# Side-chain preferences of a minibinder against a bacterial ester cyclase

The target was a bacterial ester cyclase. Its binding site combined a largely hydrophobic patch on a helix with neighbouring loops and the C-terminal tail.

Target sequence: MSEANKTIVRRFYAEVMNQGNVSVLDEIMAPDFRDHGETLFGSPQGREALKQGVTGARSLLSNLNVQLHDVIADGELVGVRGTMRCTHQGEFLGVAPSGNELTWNGVALFRVVDGKITERWFNSDSLSIVQQLGLVSPSGV

The starting 64-residue minibinder met this site with its first helix and third strand.

Starting binder sequence: MKKYLVVELFAKDKDGKEFVVVRDKEVKEVTSKDIVKLIKEVDEEVKKEGAAELYRLNVITEWR

Predicted complex (target, then binder):
């Protein structure tokens, strides 16, 4: 059901991403999960690798929070639009912790089959991320 | 099939003309070190080519 599928994806963000409760992935994600799209954060494949990726990211980026703005569903597909916020507290992309707040937007499309997330197509505003980290800095001035 | 890390940086010059700089590298695994290196390379090149505004960055994996 589309509403049940939205609930699964909302739990992914609320419980796994925002609270770090990676054991929830055992309930809501297929073991052979495939992650497509943006590679800036790495591309861990499989449920167990994603648990490690989330735990690792949260150790470097404190107060990590994804605010969902839109959640839509049609059949097996759930689309989300959201904003991620965090504090740069650990070495990230080779950049020493700055203590700065980072914020960027992203979209994702999830496939949910039999109550489990099987794959995701994920993109984020990678330019904004690397600009905030100081990795690129062309000036329009 | 071989795995490639691909970084694409999209820019506009002072006249608003769009251009893109692309760098890639064959990798066994994608690492932060490789990502950062390629990002710095595309950033340096867009500056040489007259970038006044950046508007998109793609960091992707391709199989060839």

On the binder's helix, I35, V36 and D43 rested against target L40, L93 and V136, respectively. On its strand, L54 and L57 shared target L127, while V59 formed a backbone hydrogen bond with target T39. All structures and binding effects were computed, and none was tested experimentally. Swap positions always refer to the binder.

## 1. Positions 39 and 54

Swapping I to W at position 39 and L to V at position 54 ranked far lower than the start. No reliable binding arrangement emerged. Tryptophan may have crowded the interface, or valine may have fallen short of target L127 and V136.

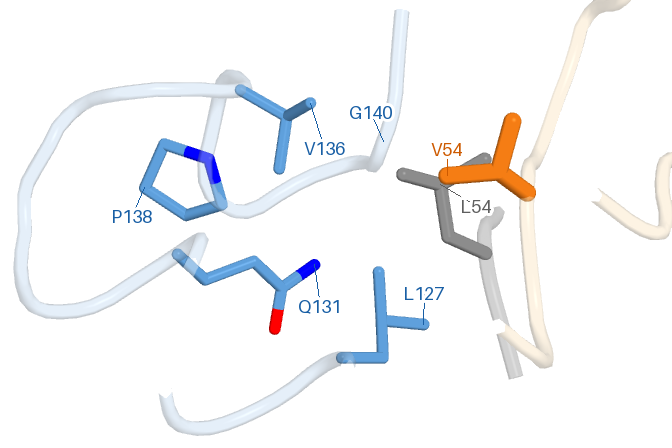
L to V at position 54 near target L127 and V136, with the old side chain gray, the new one orange and target residues blue. These views use one predicted model apiece and draw its polar contacts as dashes; the description keeps to bonds found in a majority of the models.

## 2. Positions 39 and 52

Changing I to D at position 39 and A to P at position 52 was predicted to destabilize the complex greatly. Both positions kept only marginal contacts. Placing a charge beside hydrophobic target V130, L135 and V136, or proline in a strand, may have outweighed hydrogen bonds gained elsewhere.

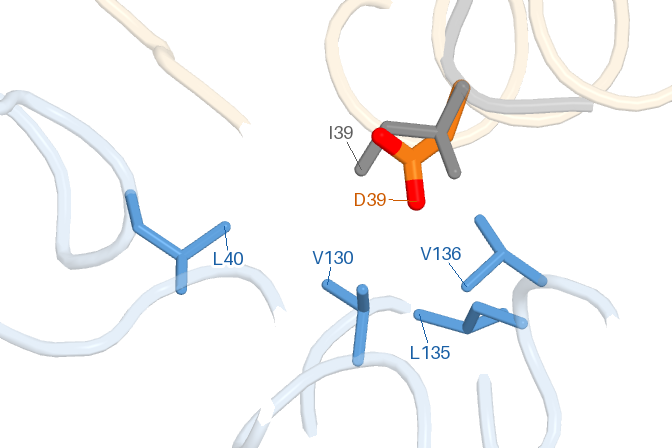
I to D at position 39 near target V130, L135 and V136.

## 3. Positions 47 and 51

With K to E at position 47 and A to S at position 51, the ranking was essentially unchanged. Binder E47 and D43 gained hydrogen bonds to target S137, perhaps merely replacing bonds to water. The start remained the best design so far.

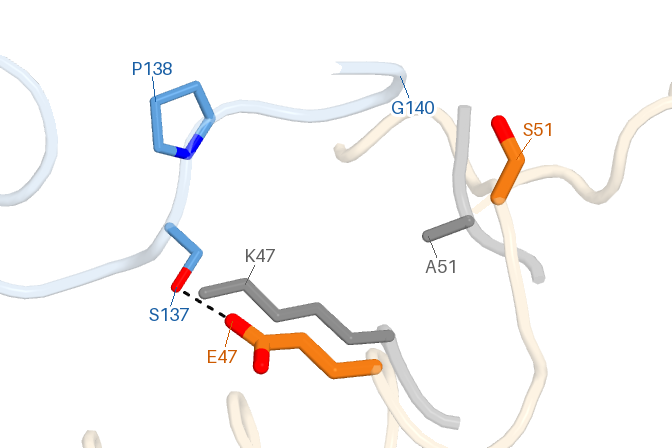
K to E at position 47 and A to S at position 51 near target S137 and G140.

## 4. Positions 55 and 60

The design with Y to L at position 55 and I to F at position 60 ranked higher, and both swaps were kept. Position 55 still only grazed target L127, while binder F60 brushed target G37 as well as T39. Such slight contacts did not explain the gain.

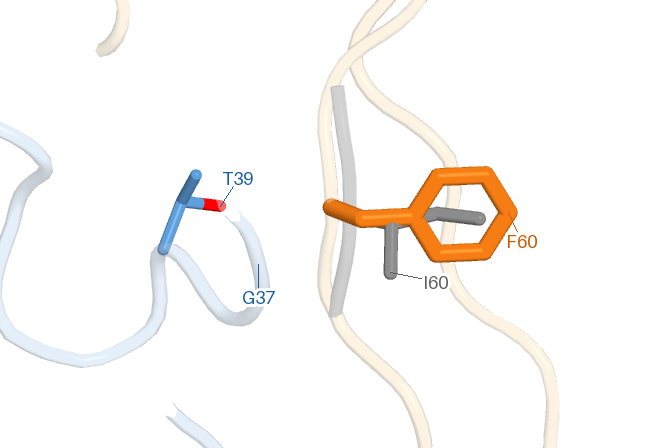
I to F at position 60 near target G37 and T39.

## 5. Position 35

A single swap, I to Q at position 35, was predicted to stabilize the complex and was carried forward. Glutamine preserved packing against target L40 and added hydrogen bonds to target T39, including its backbone. The amide, both a donor and an acceptor, apparently suited this loop, although binder V59 lost its backbone bond in this model.

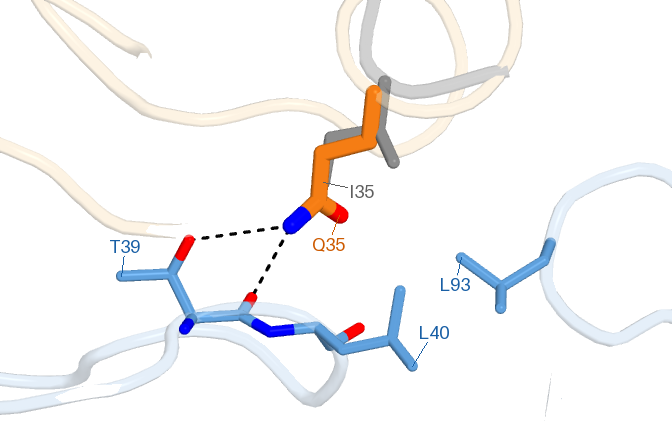
I to Q at position 35 near target T39 and L40.

## 6. Positions 53 and 60

Swapping E to D at position 53 and F to Y at position 60 left predicted stability about the same, and neither was kept. Binder D53 bonded to the backbone of target G140 without evident benefit, while the tyrosine hydroxyl found no new partner.

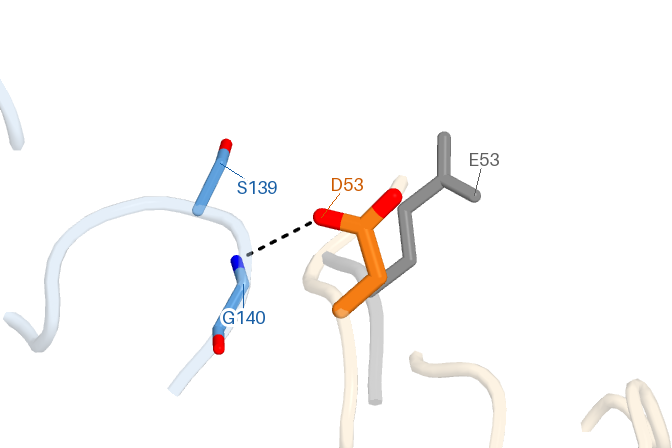
E to D at position 53 near target S139 and G140.

## 7. Positions 43 and 58

By the model, D to L at position 43 with N to L at position 58 made binding less likely. Position 43 still lay against target V136, and position 58 still lacked a steady partner. Binder K47 lost a hydrogen bond to target S137 and binder L54 shifted from target V136 to G140, suggesting a disturbed hold on the tail.

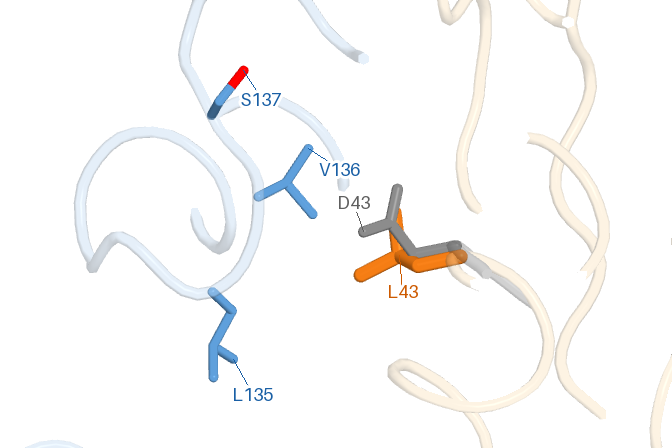
D to L at position 43 near target V136 and S137.

## 8. Positions 43, 52 and 56

Together, D to Y at position 43, A to S at position 52 and R to A at position 56 ranked higher, becoming the best design so far. Binder Y43 kept contact with target V136, packed against target S137 and hydrogen-bonded to its backbone. Binder A51 and L54 gained packing against target V141, while binder K47 lost its bond to target S137. Tyrosine's ring and hydroxyl plausibly suited the tail, but its contribution was not isolated.

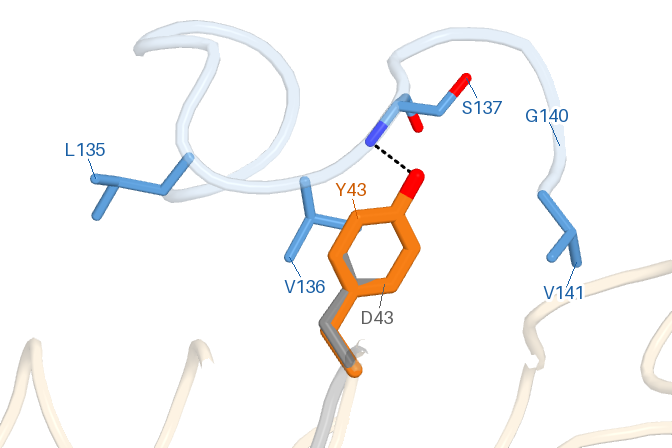
D to Y at position 43 near target V136, S137 and V141.

## 9. Positions 35, 52 and 61

Combining Q to I at position 35, S to A at position 52 and T to S at position 61 was predicted to destabilize the complex. Isoleucine exchanged the hydrogen bonds to target T39 for packing against target L40, a likely cost. The other two positions stayed peripheral.

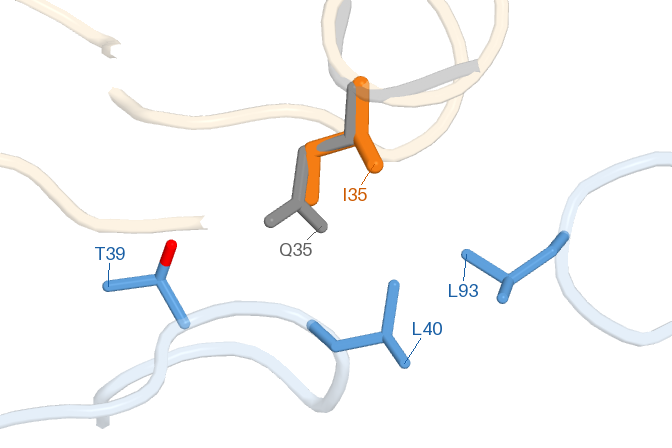
Q to I at position 35 near target T39 and L40.

## 10. Positions 35 and 57

The design carrying Q to L at position 35 and L to Y at position 57 was far less likely to bind, by the model. It could not be placed confidently. Leucine lacked the amide that had bonded target T39, and tyrosine may have been too large against target S126, L127 and V130.

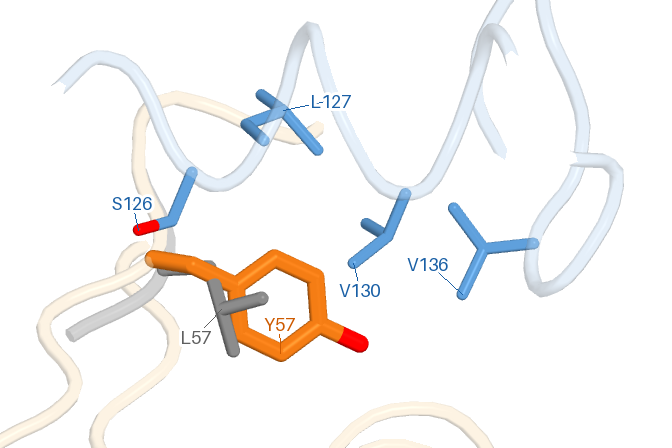
L to Y at position 57 near target S126, L127 and V130.

## 11. Position 35

On its own, Q to I at position 35 ranked lower. Isoleucine again leaned on target L40, and backbone bonds from binder V59 and F60 to target T39 apparently could not replace those of glutamine. This reversal of design 5 supported a preference for the amide.

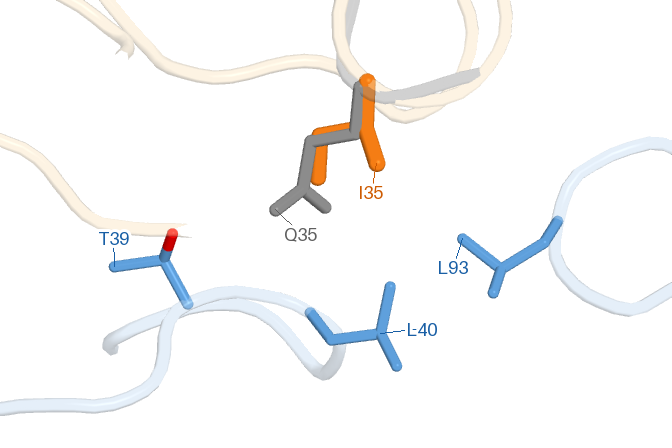
Q to I at position 35 near target T39, L40 and L93.

## 12. Positions 40, 54 and 59

Swapping K to D at position 40, L to K at position 54 and V to A at position 59 ranked far lower. The model found no convincing complex. Lysine replaced a leucine that had covered hydrophobic target L127 and V141, though the charge reversal or alanine's weaker strand preference could also have mattered.

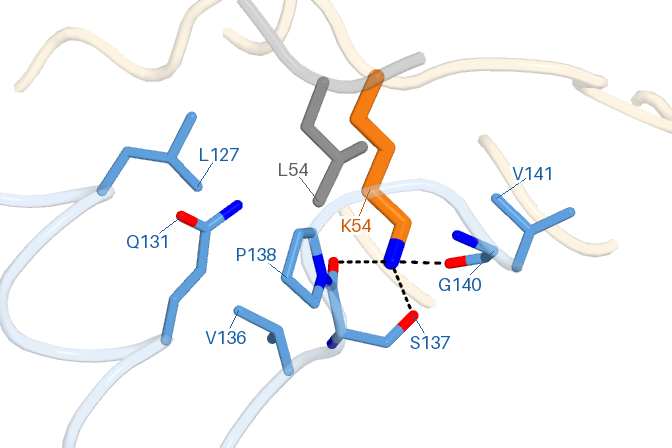
L to K at position 54 near target L127 and V141.

## 13. Positions 39 and 57

Pairing I to F at position 39 with L to H at position 57 was predicted to be strongly destabilizing. The binder's placement became uncertain. Both original side chains lay near target V130, where rigid rings may have fitted poorly.

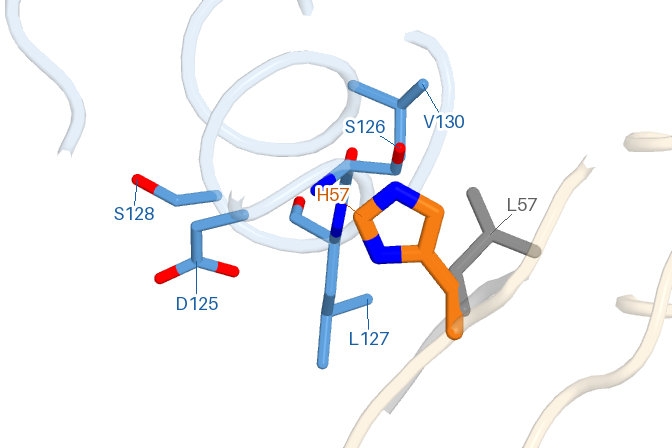
L to H at position 57, overlaid on the earlier design's pose, near target S126, L127 and V130.

## 14. Position 36

The swap of V to Y at position 36 ranked lower. Tyrosine retained contact with target L93 and L135 and also reached G94. However, binder S32 lost its packing against target L93, and binder Q35 lost one bond to target T39, so the larger ring may have displaced its neighbours.

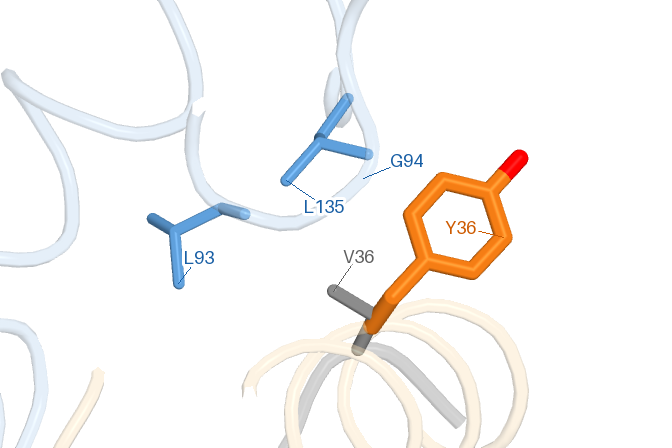
V to Y at position 36 near target L93, G94 and L135.

## 15. Positions 5 and 32

With L to K at position 5 and S to T at position 32, modelled binding became far less likely. Threonine still met target L93, but position 5 lost its faint contact with target T39, and binder Q35 lost both bonds there. The new charge or added methyl group may have shifted the local structure.

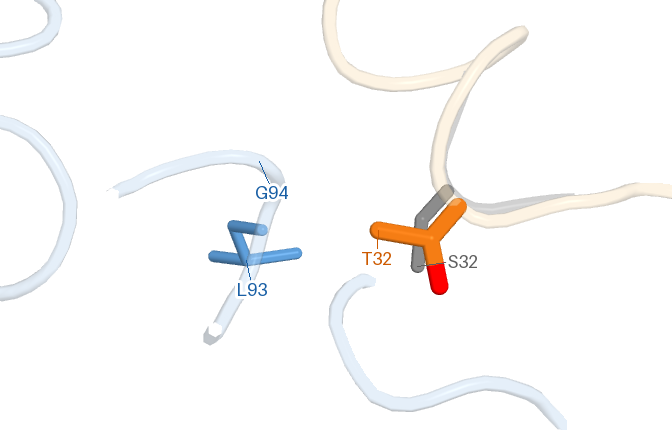
S to T at position 32 near target L93 and G94.

## 16. Positions 35 and 55

Changing Q to R at position 35 and L to W at position 55 was predicted to destabilize the complex. Arginine bonded to the backbone of target L40 instead of T39, while tryptophan only skimmed target L127. Polarity alone therefore seemed insufficient at position 35.

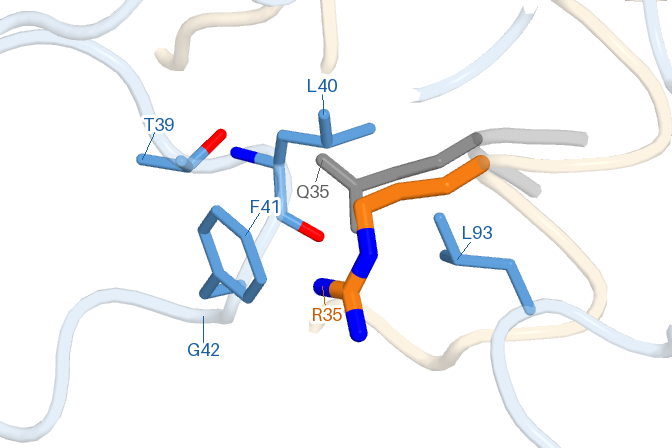
Q to R at position 35 near target T39 and L40.

## 17. Positions 35 and 49

A design with Q to I at position 35 and E to R at position 49 ranked lower. Position 49 had no lasting target contact in either form, so the missing bonds to target T39 were the likelier cause, as in design 11.

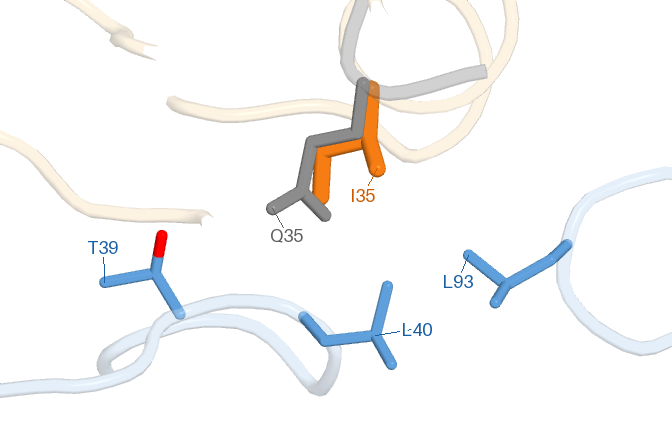
Q to I at position 35 beside target T39 and L40.

## 18. Positions 9, 52 and 54

By the model, L to F at position 9, S to P at position 52 and L to E at position 54 made binding less likely. Binder F9 packed against target L127 and V136, binder E54 bonded to target Q131, and positions 52 and 54 made backbone bonds to target S139. These gains may not have offset the packing against target V141 lost at positions 47, 51 and 54.

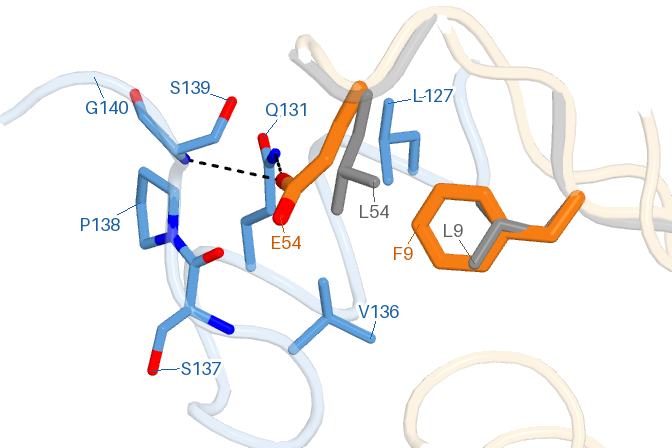
L to E at position 54 and L to F at position 9 near target L127, Q131 and V136.

## The resulting binder and what the target favored

Design 8 was the best overall, ranking far higher than the start with a confidently predicted interface. It carried the swaps from designs 4, 5 and 8.

Final binder sequence: MKKYLVVELFAKDKDGKEFVVVRDKEVKEVTSKDQVKLIKEVYEEVKKEGASELLALNVFTEWR

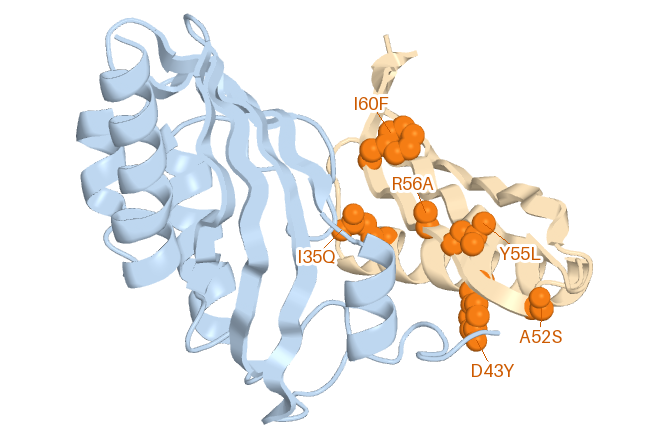
The final complex, with the target pale blue, the binder pale orange and side chains that differ from the start as orange spheres.

The predictions most clearly favored glutamine at binder position 35, hydrogen-bonded to target T39, which also paired intermittently with the backbone of binder V59. They favored leucines at positions 54 and 57 around target L127, and compact side chains at positions 32 and 36 beside target L93. Tyrosine at position 43 appeared to suit target V136 and S137, with positions 47, 51 and 54 holding target V141.

The predictions argued against isoleucine at position 35 and tyrosine at position 36. Less certainly, because those swaps came in groups, they disfavored rings at positions 39 and 57 and charges at positions 5, 39 and 54. Extra contacts were no guarantee of better predicted binding, particularly when they came at the expense of the hold on target T39 or V141.